The target is lipoate--protein ligase from Ignisphaera.

Target sequence: MAIQLERTIRARGGKTVTIYMKISNCRILDIAITGDFFSYPEDAIERLERALALCASIACIELAIDTISRSAHLLGVEWEELKQYLVDMFRLGCQ

Starting nanobody, numbered sequentially along the chain: QVQLVESGGGLVQPGGSLRLSCVDSRSISSLYIPNWYRQAPGKERELVAALFNEDLTEYADSVKGRFTISRDNAKNTVYLQMRDLKPEDTAVYYCNLLDKRSSSGSPWGQGTQVTVSS

The two are predicted to dock like this:
Amino acid sequence: MAIQLERTIRARGGKTVTIYMKISNCRILDIAITGDFFSYPEDAIERLERALALCASIACIELAIDTISRSAHLLGVEWEELKQYLVDMFRLGCQ
Amino acid sequence: QVQLVESGGGLVQPGGSLRLSCVDSRSISSLYIPNWYRQAPGKERELVAALFNEDLTEYADSVKGRFTISRDNAKNTVYLQMRDLKPEDTAVYYCNLLDKRSSSGSPWGQGTQVTVSS
Repeated sequence: MAIQLERTIRARGGKTVTIYMKISNCRILDIAITGDFFSYPEDAIERLERALALCASIACIELAIDTISRSAHLLGVEWEELKQYLVDMFRLGCQ
Repeated sequence: QVQLVESGGGLVQPGGSLRLSCVDSRSISSLYIPNWYRQAPGKERELVAALFNEDLTEYADSVKGRFTISRDNAKNTVYLQMRDLKPEDTAVYYCNLLDKRSSSGSPWGQGTQVTVSS
């Protein structure tokens, strides 16, 4: 049975981040990361969502974030904040 | 757990090219994410490139446009093609295969030395 989680979080920079995560058997089946923060390049979040697809471990989530953060910038949320939000939601859905 | 073995390093002049290789039967599986790290003397190990799928390769800014991560399914090999090498690329390069389903990382191998002489 899949678990669907959605969280809206206010980042330290004052922007809002909404994360939707669908998880089944500790595997991310679907993910959407939205909000009023800015990403540069513009497609960085889309690429992150694609890299997170089918992750079934915290290490996979961390690799996706760590790789994309080395070539992309966020304004209004920090990469480390976003990583922690994703890891926390994954842990919740993987109980 | 078997260590990955990197090869293809060497001494090269600035502007030169090298192709690093990492052979493992798991490298062609969609369950694994091939990636390369490097470590220069006195510095922390840093991520260089990852192959999330054939359509999604990601690179550190410092190597983007010069390095290409790829694989050859017939040879069970992951490559890091390095072009326009610079002295700051001097490091030991490590191959890694991340299992999407496991919280355990693979052990680091010995790496392969790349030296770009000025």

All structures and binding outcomes here are computer predictions, not measurements.

## Candidate 1: E58W

Binder E58, in CDR2, forms a salt bridge with target R47 and lies against target T67 and I68. With E58W installed, the nanobody is predicted to be a far inferior binder, and no reliable complex emerges. Tryptophan removes the charge pairing and is probably too bulky for the site.

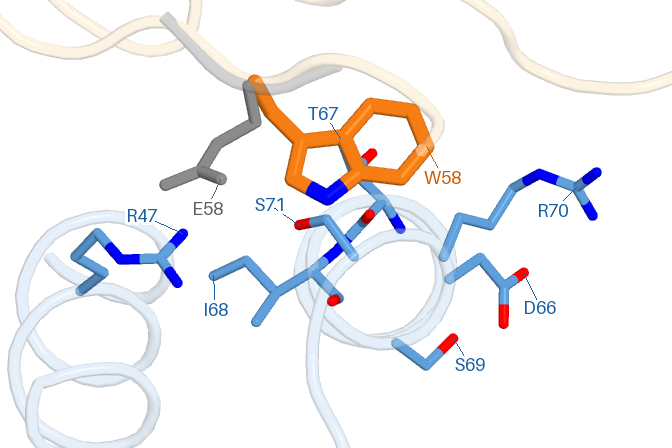
E58W laid onto the earlier pose, with the old side chain in gray, the new one in orange and target residues, including R47, T67 and I68, in blue. Only one of the repeated predictions is pictured each time, with dashes for its possible hydrogen bonds; a bond that most other predictions lack is treated as absent in the text.

## Candidate 2: L56P, Y59H, D99N

Binder L56 rests on target R47, R50 and A51, while binder Y59 and D99 only graze target S71 and S57, respectively. As far as predicted binding goes, the trio is detrimental, and the binder's placement becomes uncertain. Proline may cost CDR2 both packing and backbone shape, though any of the three mutations could contribute.

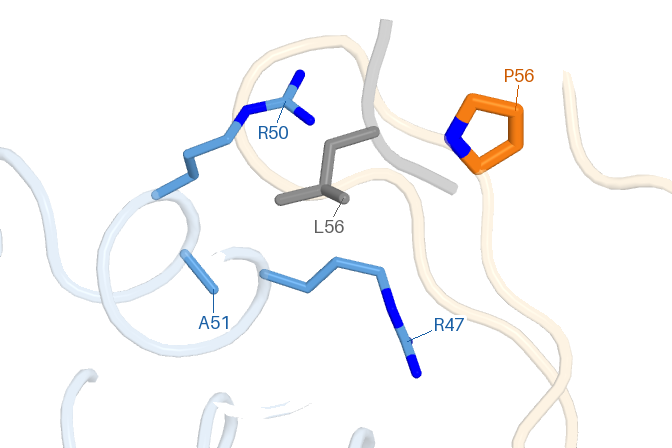
L56P laid onto the earlier pose, beside target R47, R50 and A51.

## Candidate 3: F52Y

Binder F52 sits among target A51, L63, A64 and T67. The prediction for the F52Y variant is that it binds worse, with no dependable binding mode. Only a hydroxyl is added, so this largely nonpolar patch probably lacks either the room or a hydrogen-bond partner for it.

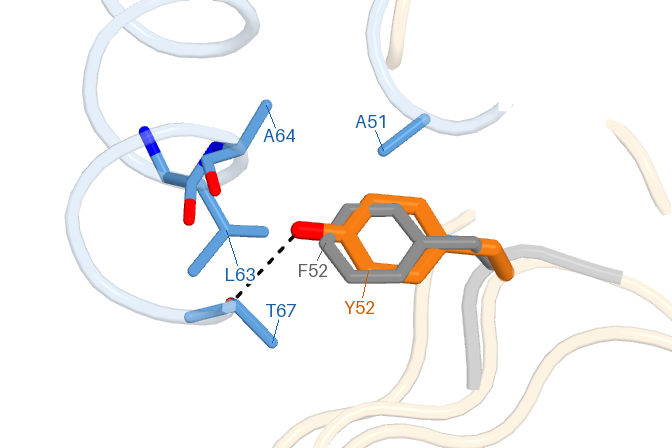
F52Y among target A51, L63, A64 and T67.

## Candidate 4: L98Q, R101S

In the binder's CDR3, L98 contacts target A59, C60 and L63, and R101 leans on target A56. Together, the mutations are expected to improve binding, and this candidate becomes the incumbent.

Q98 keeps the contacts with target A59 and L63, and S101 hydrogen-bonds to target R27. Replacing an arginine near R27 may also ease charge repulsion, but neither mutation is tested alone.

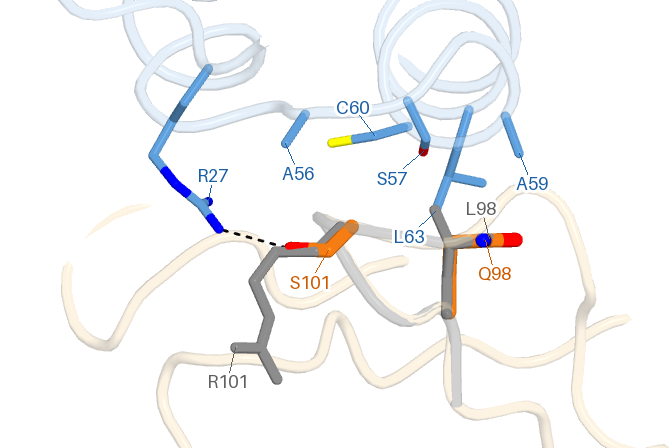
L98Q and R101S with target R27, A56, A59, C60 and L63.

## Candidate 5: N53M, L56I

Binder N53 brushes target R50, and binder L56 covers target R47, R50 and A51. With N53M and L56I installed, the modelled binder is far inferior to the incumbent and cannot be placed reliably. Isoleucine branches closer to the backbone than leucine and may fit poorly, or methionine may disturb the loop.

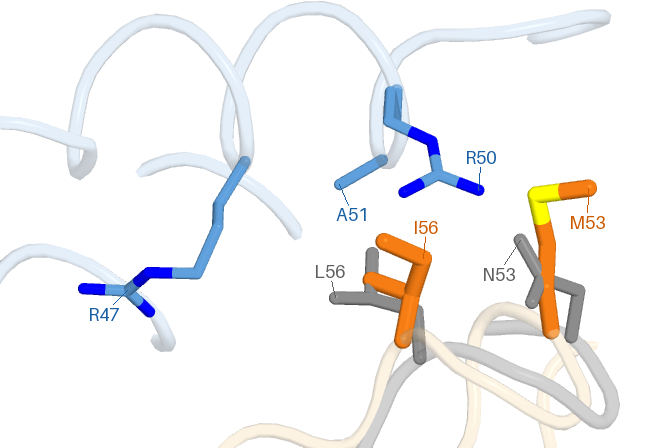
L56I and N53M near target R47, R50 and A51.

## Candidate 6: I33L, Y59F, S103R

Binder I33, in CDR1, meets target L63. Binder Y59 skims target R70 and S71, and binder S103 skims target S57 and A59. For predicted binding, the combination is highly detrimental. There is no trustworthy complex to explain why, though altered packing on target L63 or an oversized cation at binder position 103 are both plausible.

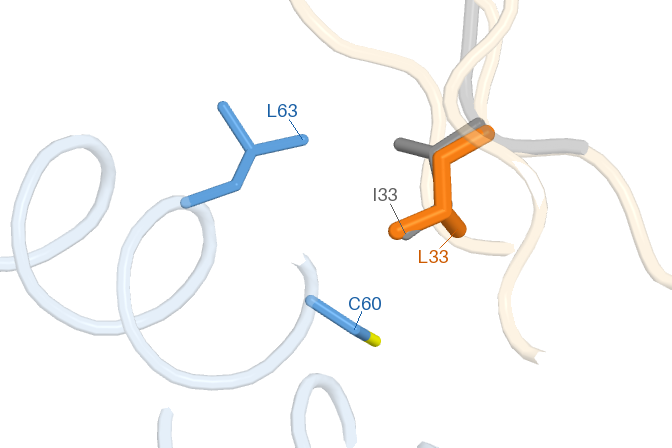
I33L beside target C60 and L63.

## Candidate 7: S103D

Binder S103 makes only faint contact with target S57 and A59. For the S103D variant, the prediction is better binding, and the mutation joins L98Q and R101S in the incumbent.

D103 hydrogen-bonds to the backbone of target I58 and A59 and rests against I58. These residues begin a helix, where backbone NH groups lack their usual partners, so the carboxylate probably acts as a cap.

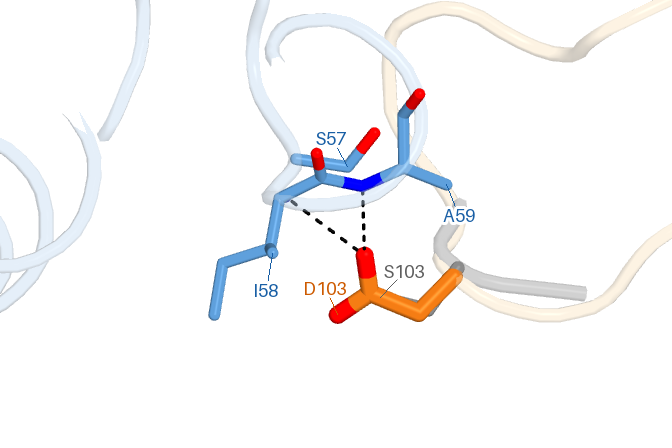
S103D with target S57, I58 and A59.

## Candidate 8: D99S

Binder D99 scarcely reaches target S57. D99S is expected to make little difference to binding, and the incumbent stays.

Serine remains marginal, near target S57 and C60. The binder gains a backbone hydrogen bond from Y59 to target S71 and loses one from S102 to target S57, which may roughly cancel.

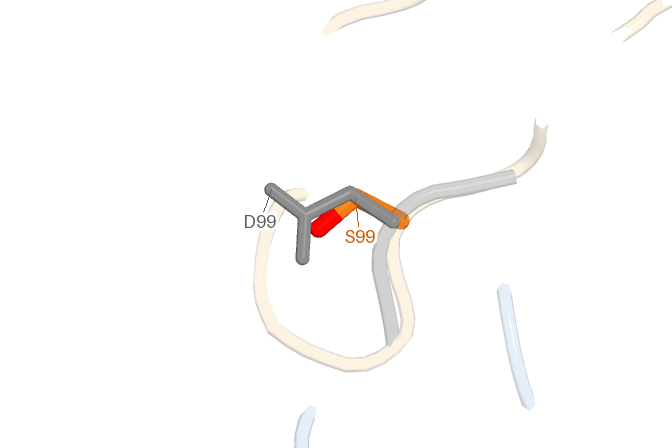
D99S, with no target residue close enough to draw.

## Candidate 9: S101G

Binder S101 hydrogen-bonds to target R27. With S101G installed, the nanobody is predicted to be an inferior binder.

Glycine loses that bond and only grazes target A56 and S57. Contacts from binder N35, D61 and Q98 to target L63, R70 and A59, respectively, also disappear. The missing hydroxyl and a more flexible CDR3 may both contribute.

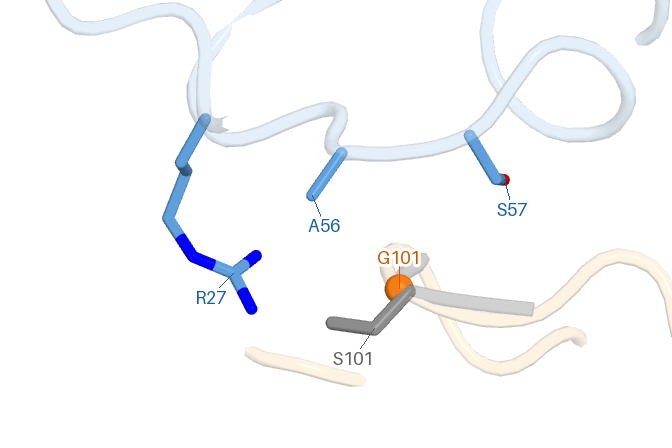
S101G near target R27, A56 and S57.

## Candidate 10: E58H, Y59N

Binder E58 pairs with target R47 and contacts target T67 and I68, while its neighbor Y59 lightly touches target S71. As far as computed binding goes, these mutations are strongly detrimental and leave the complex ill-defined. Histidine, like tryptophan, lacks the negative charge, which points to the lost salt bridge, although Y59N may add to the cost.

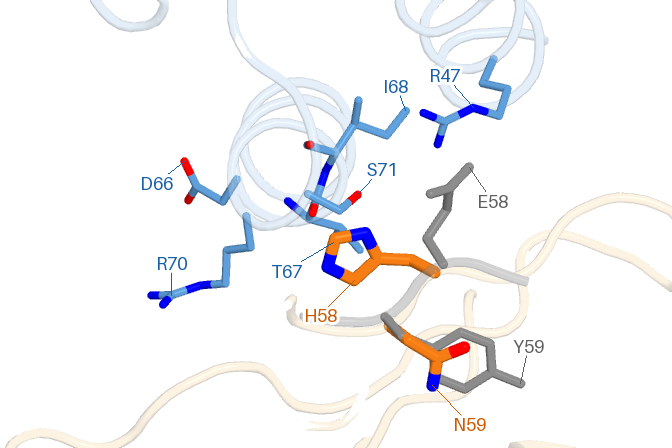
E58H and Y59N laid onto the earlier pose, near target R47, T67, I68 and S71.

## Candidate 11: E58R, S102Q, D103N

Binder E58 supplies the salt bridge to target R47, the backbone of binder S102 bonds to target S57, and binder D103 bonds to the backbone of target I58 and A59. The prediction for this variant is far worse binding, with no credible placement.

Arginine probably repels target R47, and neutral asparagine should cap a helix less well than aspartate. The three effects cannot be separated.

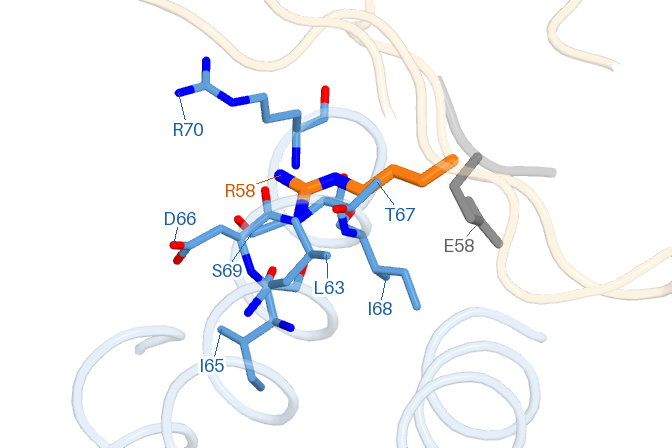
E58R laid onto the earlier pose, near target D66, T67, I68 and R70.

## Candidate 12: K100R, S101Y, D103S

Binder K100 contacts target L54 and C60 and makes backbone hydrogen bonds with target A56 and S57. Binder S101 bonds to target R27, and binder D103 to target I58 and A59. The mutations are expected to impair binding severely.

R100 keeps the backbone bonds but loses target C60. Y101 lies against target R27 and A56 without the hydrogen bond, and S103 gives up the helix cap. Undoing the helpful S103D likely explains part of the drop.

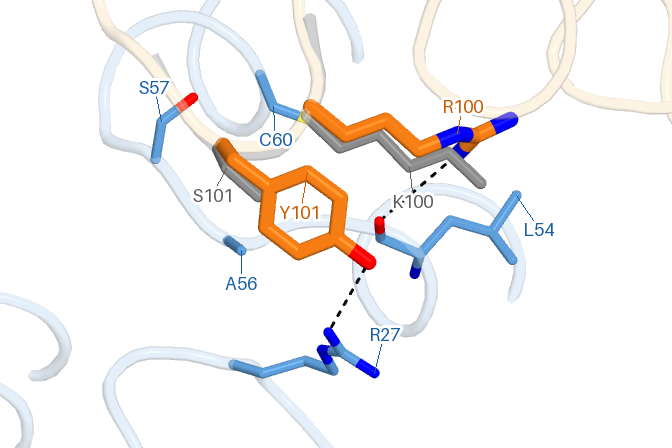
K100R and S101Y with target R27, L54, A56, S57 and C60.

## Candidate 13: L56F, D99S, G105P

Binder L56 rests on target R47, R50 and A51, binder D99 grazes target S57, and binder G105 has no lasting contact. With all three mutations installed, the nanobody is predicted to be a superior binder and becomes the incumbent.

F56 covers target R50 and A51, S99 stays peripheral, and P105 still has no steady partner. Binder F52 trades target L63 for L54, and binder E46 adds packing against target R70. Since D99S alone is neutral, the gain may come from the aromatic ring reseating CDR2, from proline stiffening CDR3, or from both.

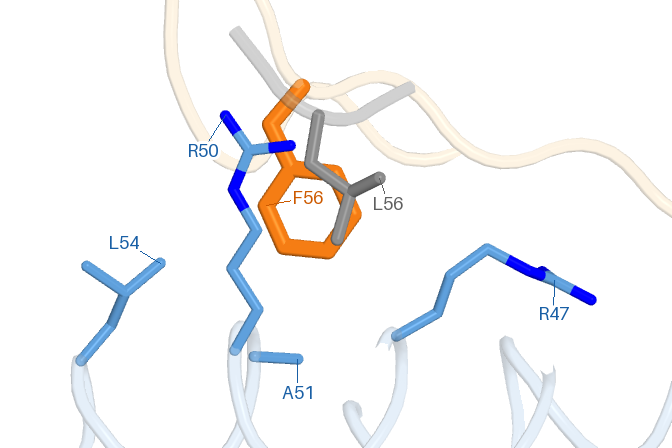
L56F with target R47, R50, A51 and L54.

## Candidate 14: F56L, D103S

Binder F56 lies on target R50 and A51, and binder D103 contacts target S57 while bonding to target I58 and A59. For modelled binding, reverting both is highly detrimental.

Leucine touches the same two residues, but the new contacts from binder F52 to target L54 and binder E46 to target R70 are lost. Serine bonds only to target A59. The weaker cap probably matters, and the loss of the ring may too.

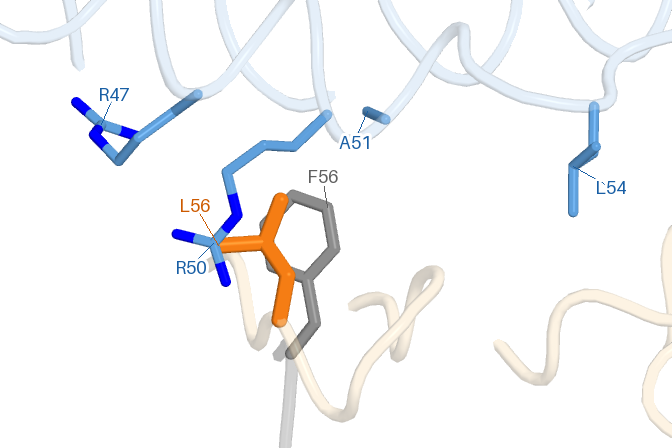
F56L beside target R47, R50, A51 and L54.

## Candidate 15: N53S

Binder N53 only brushes target R50. The N53S variant is predicted to bind about the same and is not carried forward. Serine makes no persistent contact, which suggests that the asparagine contributes little in this incumbent.

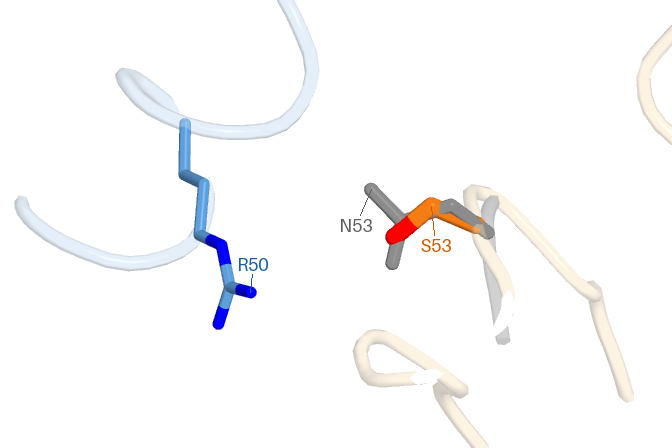
N53S near target R50.

## Candidate 16: E54R

Binder E54, in CDR2, has no stable contact with the target. E54R is expected to impair binding greatly.

Arginine finds no partner either, and the modest shifts elsewhere, including binder F52 leaving target L54, do not clearly explain so large a loss. Electrostatics may, since the mutation reverses a charge in a loop facing target R47 and R50.

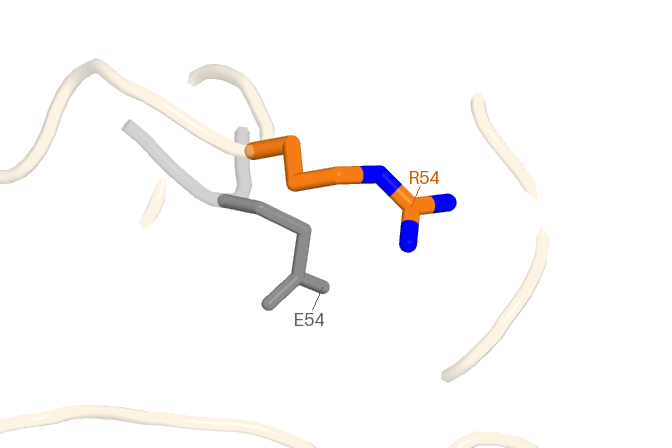
E54R, with no target residue near enough to show.

## Candidate 17: F56L, S99D, S101G

Binder F56 covers target R50 and A51. Binder S99 skims target S57 and C60, and binder S101 now only skims target R27, A56 and S57. With these mutations installed, the computed binder is far inferior.

L56 regains target R47, while D99 and G101 make little contact. Binder E46 loses its salt bridge to target R70, and added contacts from binder K100 do not compensate. Glycine, already unfavorable alone, may loosen CDR3, but its share is uncertain.

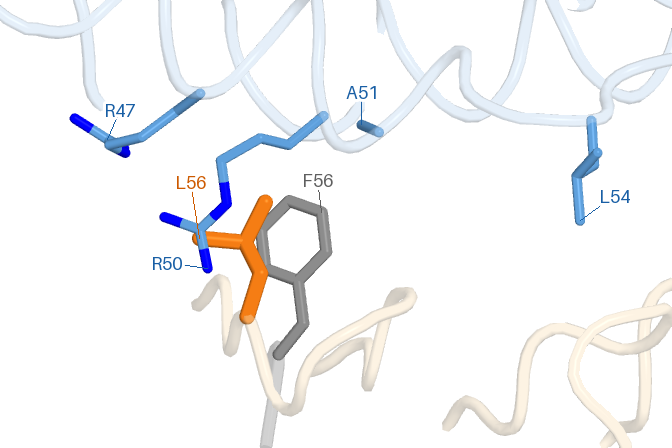
F56L with target R47, R50, A51 and L54.

## Candidate 18: T57S

Binder T57 makes no sustained contact with the target. As far as predicted binding goes, T57S is detrimental.

Serine also stays off the target, but binder E58 loses target T67, and binder F52 shifts from target L54 to L63. Threonine's branched side chain may help hold the neighboring CDR2 residues in position.

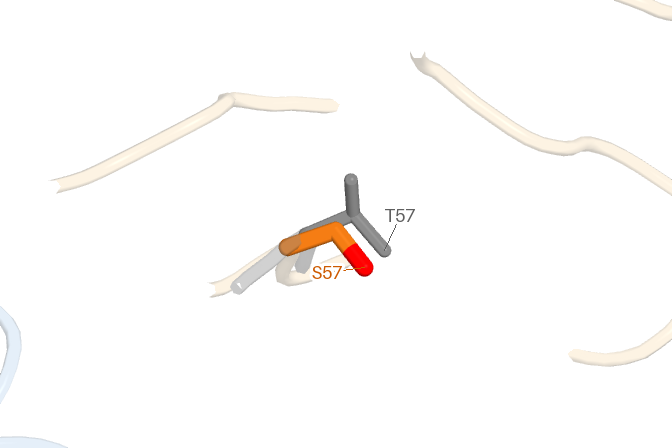
T57S, with no target residue within drawing distance.

## Candidate 19: K100R, S101Y

Binder K100 bonds through its backbone to target A56 and S57, and binder S101 lightly touches both, along with target R27. The prediction for this variant is far worse binding.

R100 preserves the backbone bonds, and Y101 settles against target R27 and A56, while binder F52 loses target L54. Binder D103 is retained this time, so the pair is costly in itself, perhaps because the larger side chains shift how the binder sits.

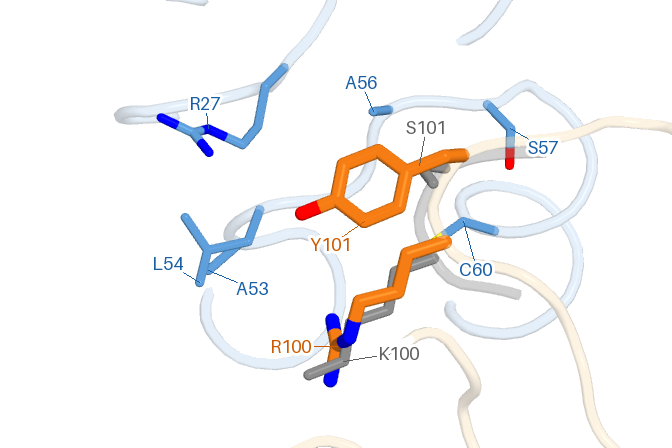
K100R and S101Y near target R27, L54, A56 and S57.

## What the predictions favor

The best design is candidate 13, which carries L56F, L98Q, D99S, R101S, S103D and G105P. It is predicted to bind far better than the starting nanobody, with a confidently modelled interface.

Final sequence: QVQLVESGGGLVQPGGSLRLSCVDSRSISSLYIPNWYRQAPGKERELVAALFNEDFTEYADSVKGRFTISRDNAKNTVYLQMRDLKPEDTAVYYCNLQSKSSDSPSPWGQGTQVTVSS

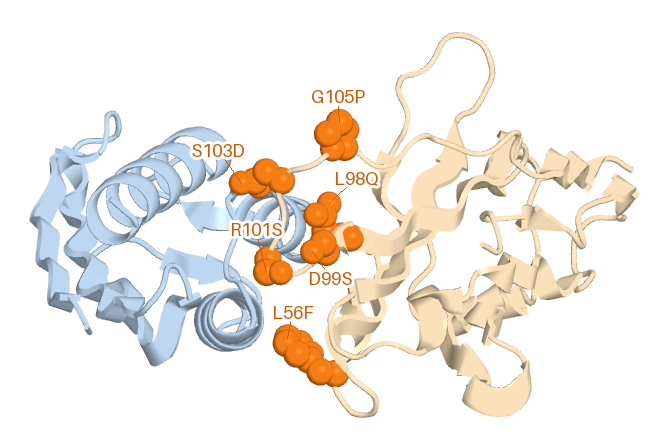
The final complex, with the target in pale blue, the binder in pale orange and the side chains that differ from the start as orange spheres.

The predictions favor acidic residues facing the target's arginines. Binder E58, D55 and E46 pair with target R47, R50 and R70, respectively. Of these only E58 is varied, and every candidate replacing it fares far worse. Even at binder position 54, without direct contact, glutamate is much preferred to arginine.

Between these charges, nonpolar packing is favored: binder F52 on target A51, L54, A64 and T67, binder F56 on target R50 and A51, and binder I33 and L47 on target L63. Support for F56, as for Q98 and P105, comes only from combined mutations.

In CDR3, the clearest gain is an aspartate at 103 capping the target helix at I58 and A59. Serine suits binder position 101, and backbone hydrogen bonds tie binder K100 to target A56 and S57, as they tie framework D61 to target R70.

The predictions disfavor added positive charge in CDR2, a hydroxyl on F52, serine at 57, glycine at 101 and the bulky R100 and Y101 pair. Binder positions 53 and 99 each accept serine with little predicted effect.